The target was a Spi protease inhibitor domain-containing protein from Prevotella sp. 885, possibly just one domain of it. Its site combined a helical stretch with neighbouring strands and loops, where nonpolar side chains lay among acidic ones.

Target sequence: MVVSLFFRKFAAKIRLMQVSKKILNFVSENLGSAYSVSPIGEMDGDSCFSAYIKNEKTGFPVALVLDSNGKITDFEGFLALDVIASFKKN

The starting design was a helical minibinder of 93 residues: SEKKKTLEELVEKSLEIAKENGLEEEFKKLVKEYAELYKGKDVEKIFEEYNPETVKELIEEAKKKIKEGGLAKYVIRALAVFAGKYLAYVANQ

This is the structural model for those sequences.
Amino acid sequence: MVVSLFFRKFAAKIRLMQVSKKILNFVSENLGSAYSVSPIGEMDGDSCFSAYIKNEKTGFPVALVLDSNGKITDFEGFLALDVIASFKKN
Amino acid sequence: SEKKKTLEELVEKSLEIAKENGLEEEFKKLVKEYAELYKGKDVEKIFEEYNPETVKELIEEAKKKIKEGGLAKYVIRALAVFAGKYLAYVANQ
């Protein structure tokens, strides 16, 4: 059965890309409780996350970059989409 | 054709921003990499989201973020995504 191997690989990926507590606090304090957060990727010690309103099909996500020093920077609008794309591996 | 002319001008502005921030060579390298990445994809569908008004907004937000300091590396990578997609689109015509 292929399902169990898929779930094991999926679970390992989730553990490696867990959302930082710092990011969750930033979202709660600056964006609000309506926002959900998904990990995007890492590059050169920086981590990127997408903050978005669940089930909303319009609008732009907020791109959040957490650097190696713990600083969080947000990007909005179409710039956010391209920041997110720049952290994705294919 | 007017959309293509406007978008070409915005790619040139993206390069100018990279030059002003000492990142011209990194920008050119990334643009080539993104253009190759998107070459075999449905670039016309992806590119439909980049109308001229949207790209002008992208450029203005990029300028604002650079003024905050220390963010040029993230901004330049994002601009290279746009420019690379545009080059892939033109190559597919």

The binder's fourth helix lay against the target's Phe78 and Leu79, while its fifth reached from Met43 and Asp46 to Ser86. Each round made substitutions in the baseline, the best binder so far. However plausible they seem, all the structures and binding effects here were computed, not measured.

Round 1 made Glu61→Tyr and Arg77→Trp. Glu61 had rested on the target's Leu79, and Arg77 had touched its Met43 and formed a salt bridge with Asp44. Computed binding went down sharply. The variant could not be placed reliably on the target, leaving no contacts to explain the loss.

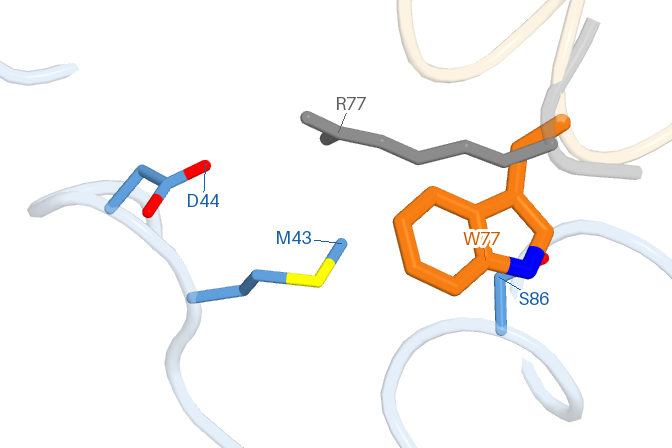
Arg77→Trp near the target's Met43, Asp44 and Ser86, with the old side chain gray, the new one orange and target residues blue. Each close-up shows one of several predicted models, with close polar atoms joined by dashes; the discussion ignores those that don't recur across predictions.

Round 2 combined Tyr34→Gly with Tyr74→His. Tyr34 had touched the target's Ser86; Tyr74 had hydrogen-bonded to its Asp46 and nestled against Val65, Phe75 and Phe87. The modelled interface deteriorated badly. Gly34 made no lasting contact, and His74 kept Asp46 and Phe87 but lost Val65 and Phe75. Other contacts with the target's Leu79 and Asp82 also lapsed. The smaller residues probably buried too little surface, and glycine may have loosened its helix.

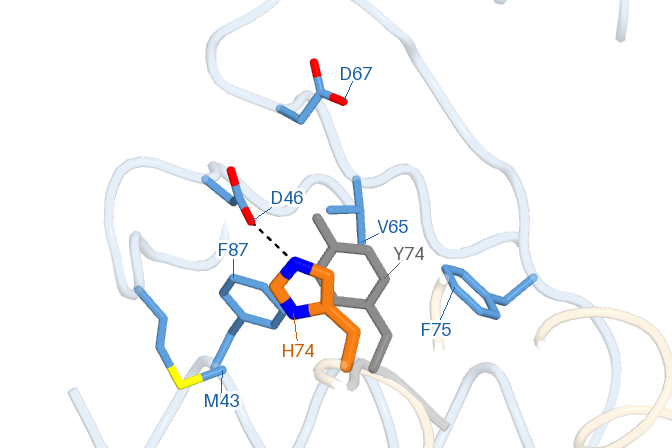
Tyr74→His among the target's Asp46, Val65, Phe75 and Phe87.

In round 3 the substitutions were Tyr38→Phe, Leu58→Met and Glu61→Tyr. Tyr38 had only grazed the target's Ala85, Leu58 had lain against its Phe78 and Leu79, and Glu61 against Leu79. The set was predicted to boost binding, and all three entered the baseline. Phe38 had no steady partner, and Met58 kept leucine's. Tyr61 touched the target's Leu79 and Glu76 and hydrogen-bonded to the Glu76 backbone, while the binder's Ala62 and Ala78 also met Leu79. Fuller burial of that leucine plausibly helped, though no single substitution could be credited.

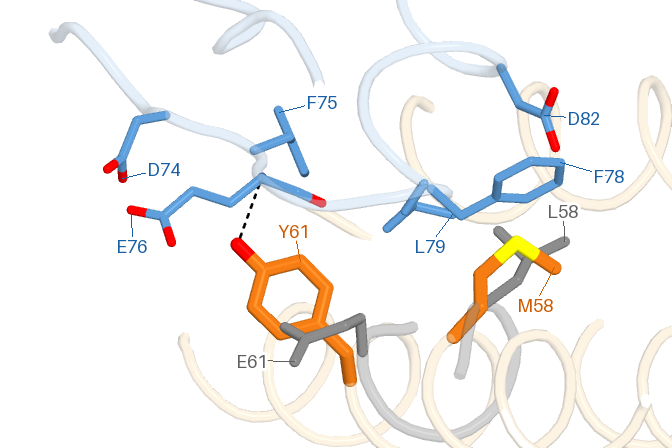
Leu58→Met and Glu61→Tyr beside the target's Glu76, Phe78 and Leu79.

Round 4 paired two reversions, Met58→Leu and Tyr61→Glu, with Val81→Arg. Met58 and Tyr61 had covered the target's Glu76, Phe78 and Leu79 between them, and Val81 had touched its Asp82, Ala85 and Ser86. This was expected to hurt greatly. Arg81 gained a salt bridge to the target's Asp82 but lost Ser86, and Glu61 traded Glu76 for backbone hydrogen bonds at Phe78 and Leu79. The binder's Ala62 and Ala78 left Leu79, and its Tyr74 shifted from Phe75 toward Met43. New polar bonds apparently did not repay the disturbed packing.

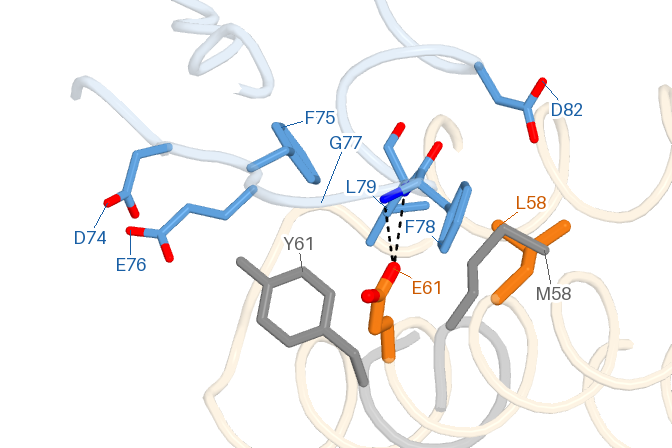
Tyr61→Glu and Met58→Leu beside the target's Glu76, Phe78 and Leu79.

Round 5 introduced Gly69→Glu and Val81→Ala. Gly69 had just brushed the target's Lys71, and Val81 had sat against its Asp82, Ala85 and Ser86. Computed binding went up, and both were carried forward. Ala81 touched only the target's Ser86, and Glu69 lay near the like charge of Asp74. The binder's Leu71, Arg77 and Phe82 reached the target's Phe75, Ser86 and Asp82, respectively, although some contacts with Leu79 and Phe87 lapsed. Alanine may have let the helices settle together, and both new residues favor a helix more than the old ones did.

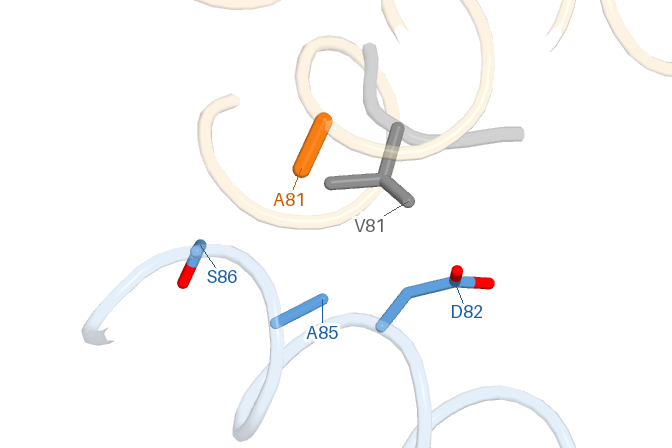
Val81→Ala facing the target's Asp82, Ala85 and Ser86.

Round 6 tried Tyr61→Phe, Glu69→Trp and Arg77→Tyr. Tyr61 had bonded to the target's Glu76 backbone, Glu69 had been near its Asp74, and Arg77 had engaged Met43, Asp44 and Ser86. The trio was predicted to destabilize the complex severely. No dependable arrangement emerged. Phenylalanine lacks the hydroxyl that tyrosine offers for hydrogen bonding, which may have contributed.

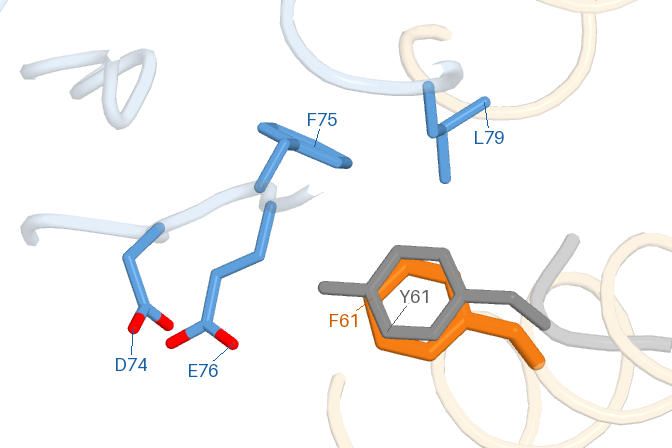
Tyr61→Phe near the target's Glu76 and Leu79.

Lys65→Ile and Ala81→Ser followed in round 7. Lys65 had touched the target's Phe75 and held Asp74 by a salt bridge and a backbone hydrogen bond; Ala81 had touched its Ser86. The pair was predicted to diminish binding steeply, and the binder's position became uncertain. Isoleucine could not reproduce lysine's polar bonds, and serine is a poorer helix former than alanine, so either might have been responsible.

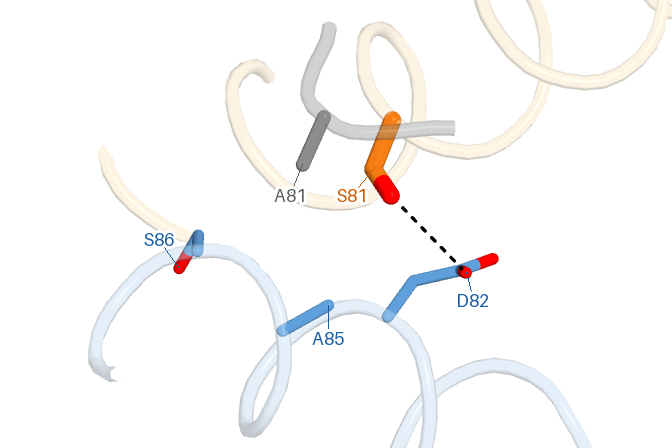
Ala81→Ser beside the target's Asp82, Ala85 and Ser86.

Round 8 made Lys65→Leu and Ala78→Val. Lys65 had been paired with the target's Asp74, and Ala78 had fitted against its Asp82 and Val83. Computed binding fell far below the baseline, with no trustworthy model of the complex. A second loss without Lys65 suggested that its charge mattered, although branched valine could also have crowded the target's helix.

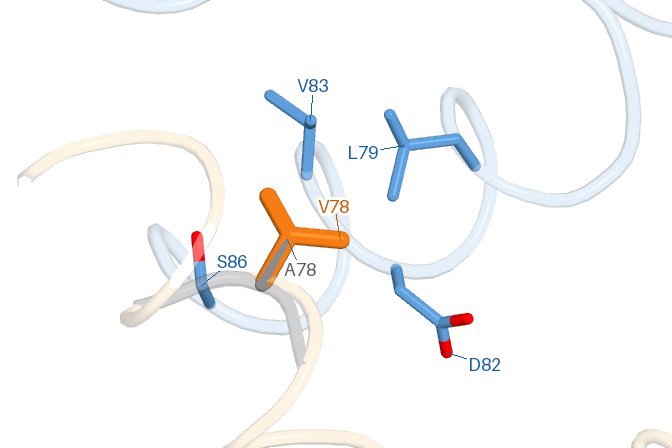
Ala78→Val, laid onto the earlier design's pose, near the target's Asp82 and Val83.

Round 9 brought Glu49→Met and Arg77→Trp. Glu49 had touched the target's Phe78, while Arg77 had contacted its Met43 and Ser86 and paired with Asp44. The modelled interface improved, making this the new baseline. Met49 spanned the target's Phe60 and Phe78, and Trp77 lay against its Met43, Asp44 and Phe87. The binder's Glu33 gained a salt bridge to the target's Lys89, which Tyr34 also reached, while Phe82 drew back from Asp82. Nonpolar burial probably outweighed the lost arginine salt bridge. Tyr61 and Trp77, unfavorable together in round 1, now coexisted, so their effect seemed to depend on the surrounding residues.

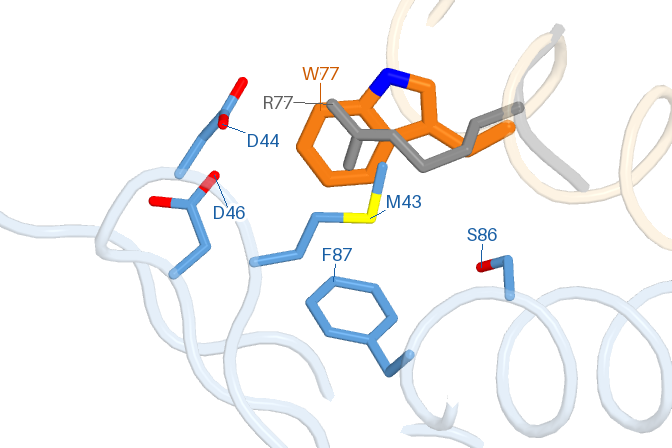
Arg77→Trp among the target's Met43, Asp44 and Phe87.

In round 10 came Leu37→Ala and Ala78→Ser. Leu37 had skimmed the target's Lys88 and Lys89, and Ala78 had met its Asp82 and Val83. These substitutions were expected to hurt substantially. With the docking uncertain, the cause was unclear: serine may have been too polar beside the target's Val83, or losing leucine may have weakened the binder's fold.

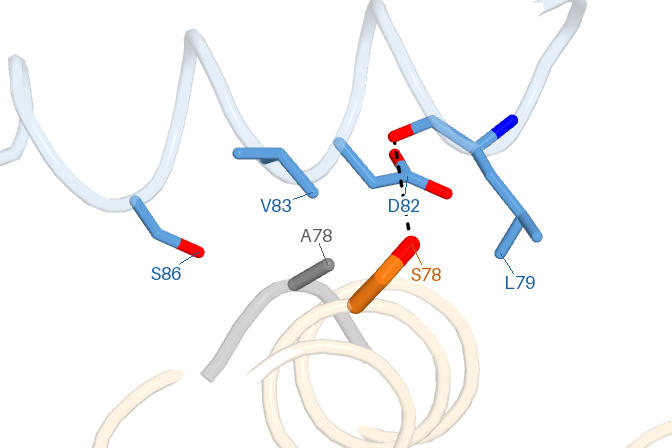
Ala78→Ser near the target's Asp82 and Val83.

Round 11 combined Glu33→Trp, Met49→Val and Lys85→Arg. Glu33 and Lys85 had formed salt bridges with the target's Lys89 and Asp82, respectively, and Met49 had touched its Phe60 and Phe78. The modelled interface deteriorated greatly, and no clear binding mode remained. Arginine preserved the charge, but tryptophan could not form a salt bridge, and valine was perhaps too short to span both rings.

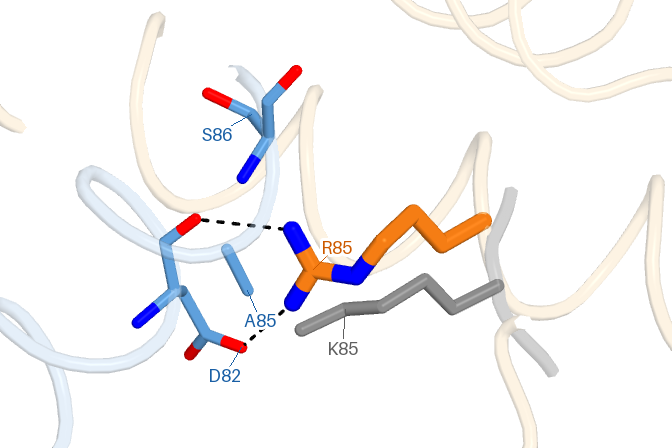
Lys85→Arg near the target's Asp82, Ala85 and Ser86.

Round 12 tested Tyr50→Val and Trp77→Ala. From a loop, Tyr50 had touched the target's Phe78 and hydrogen-bonded to Asp82; Trp77 had covered its Met43, Asp44 and Phe87. Computed binding dropped heavily. No reliable placement was found, probably because much contact surface had been removed from separate parts of the interface.

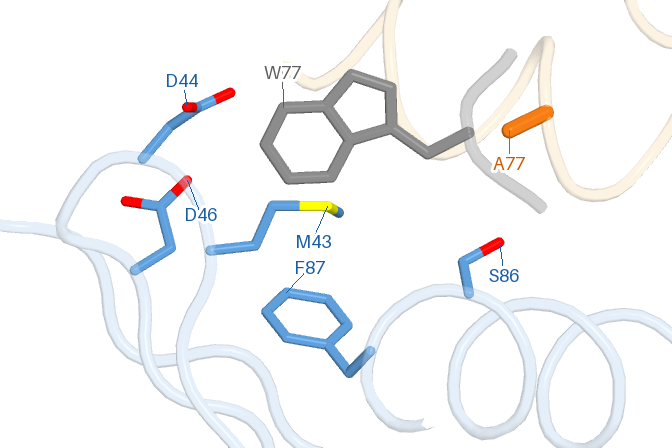
Trp77→Ala beside the target's Met43, Asp44 and Phe87.

Round 13 made Tyr34→Phe, Ala81→Leu and Lys85→Arg. Tyr34 had touched the target's Lys89 and bonded to its Ser86 backbone, Ala81 now lay against Ala85 and Ser86, and Lys85 had paired with Asp82. The combination was predicted to destabilize the complex strongly, leaving its geometry in doubt. The missing hydroxyl and the extra bulk at position 81 were both plausible causes.

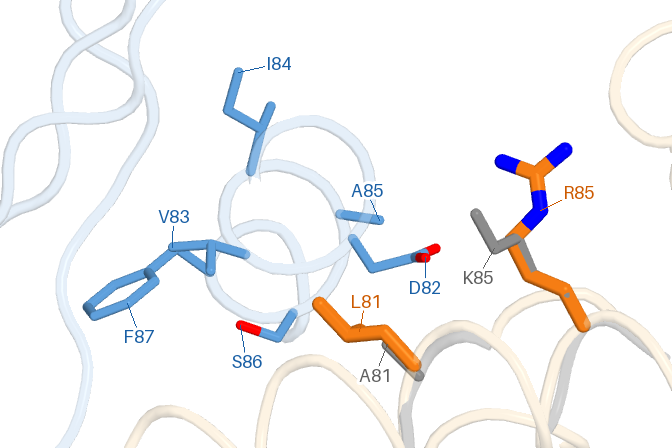
Ala81→Leu and Lys85→Arg, laid onto the earlier design's pose, along the target's Asp82, Ala85 and Ser86.

Met49→Phe and Leu71→Phe made up round 14. Met49 had lain against the target's Phe60 and Phe78, and Leu71 against its Thr73 and Phe75. A large fall in binding was predicted, and the binder found no well-defined seat. Rigid rings may have fitted less readily than flexible aliphatic chains, even beside aromatic partners.

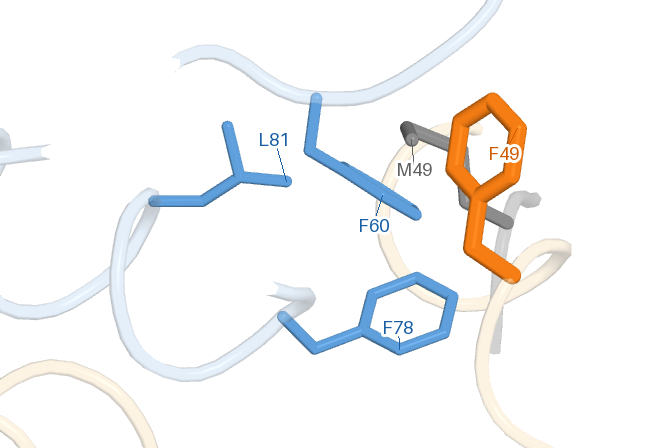
Met49→Phe near the target's Phe60, Phe78 and Leu81.

Round 15 removed one hydroxyl and added another, through Tyr50→Phe and Phe82→Tyr. Tyr50 had hydrogen-bonded to the target's Asp82, which Phe82 scarcely reached. The exchange was expected to hurt considerably. No convincing complex resulted. As in round 12, position 50 could no longer bond to the aspartate, though the new hydroxyl might also have disturbed the binder's own packing.

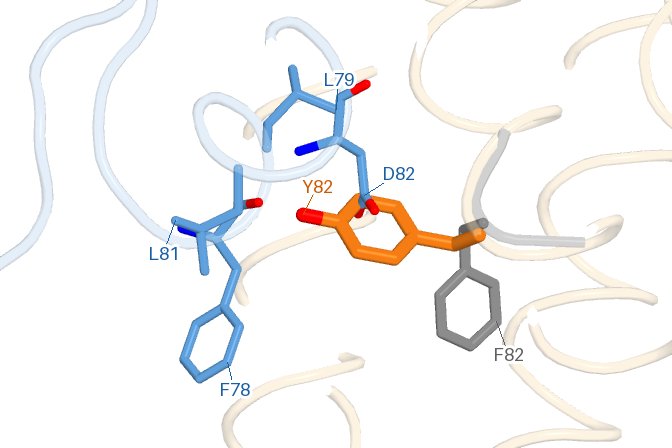
Phe82→Tyr, laid onto the earlier design's pose, near the target's Phe78, Leu79 and Asp82.

Round 16 introduced Thr54→Trp and Ala81→Lys. Thr54 had touched the target's Phe78, and Ala81 its Ala85 and Ser86. Computed binding went down steeply, and the binder's orientation was unresolved. Both new side chains were much larger and may have held the surfaces apart.

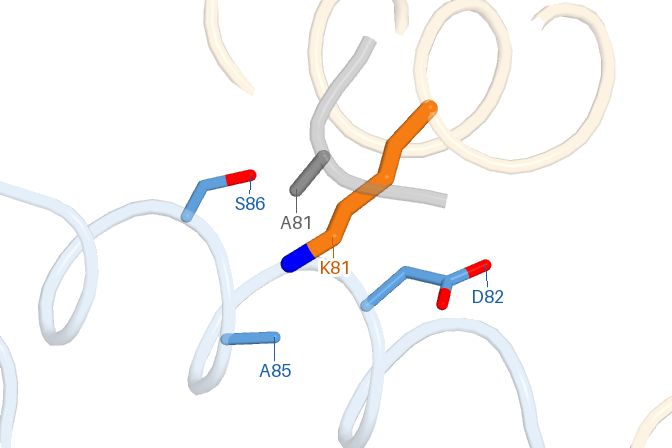
Ala81→Lys facing the target's Asp82, Ala85 and Ser86.

Round 17 tried Tyr34→His and Ala78→His. Tyr34 had engaged the target's Ser86 and Lys89, and Ala78 its Asp82 and Val83. The pair was predicted to diminish binding greatly, with no credible fit to inspect. Histidine was perhaps too short at position 34 and too bulky at 78.

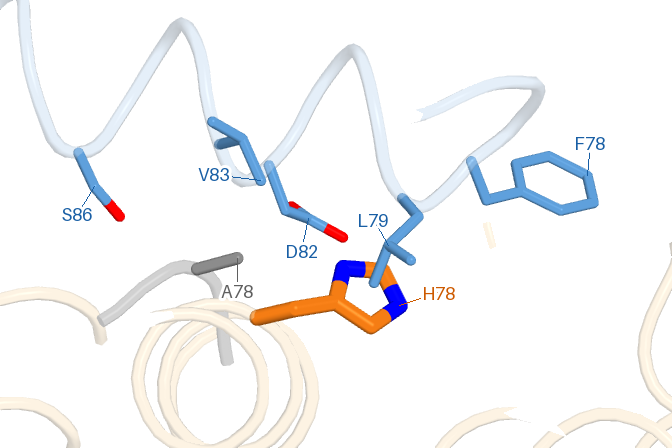
Ala78→His near the target's Leu79, Asp82 and Val83.

The best design overall came from round 9. It carried Tyr38→Phe, Glu49→Met, Leu58→Met, Glu61→Tyr, Gly69→Glu, Arg77→Trp and Val81→Ala, and was predicted to bind far better than the start, through a confidently modelled interface.

Final sequence: SEKKKTLEELVEKSLEIAKENGLEEEFKKLVKEYAELFKGKDVEKIFEMYNPETVKEMIEYAKKKIKEEGLAKYVIWALAAFAGKYLAYVANQ

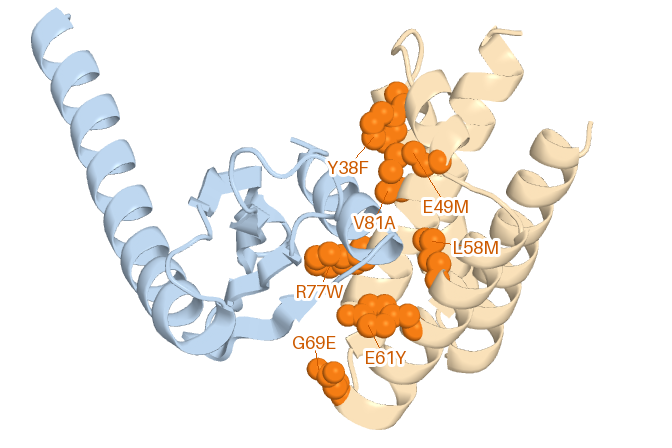
The final complex, with the target pale blue, the binder pale orange and side chains that differ from the start as orange spheres.

Because substitutions always came in groups, preferences at single positions remained inferences. The predictions favored covering the target's Phe78 and Leu79 with the binder's Met49, Tyr50, Thr54, Met58 and Tyr61. They also favored large aromatics, Tyr74 and Trp77, on the patch formed by the target's Met43, Val65, Phe75 and Phe87, with the binder's Leu71 alongside.

Around this packing, the favored design answered the target's charges: Lys65 met Asp74, Lys73 and Tyr74 met Asp46, Tyr50 and Lys85 met Asp82, and Glu33 met Lys89. Its Tyr34 and Tyr61 bonded to the target's backbone. Where the binder's positions 78 and 81 faced the target's helix, the predictions favored small, nonpolar alanine. They argued against bulky or polar residues at those two positions, against stripping the interface tyrosines of their hydroxyls, and against replacing Lys65 with a nonpolar side chain.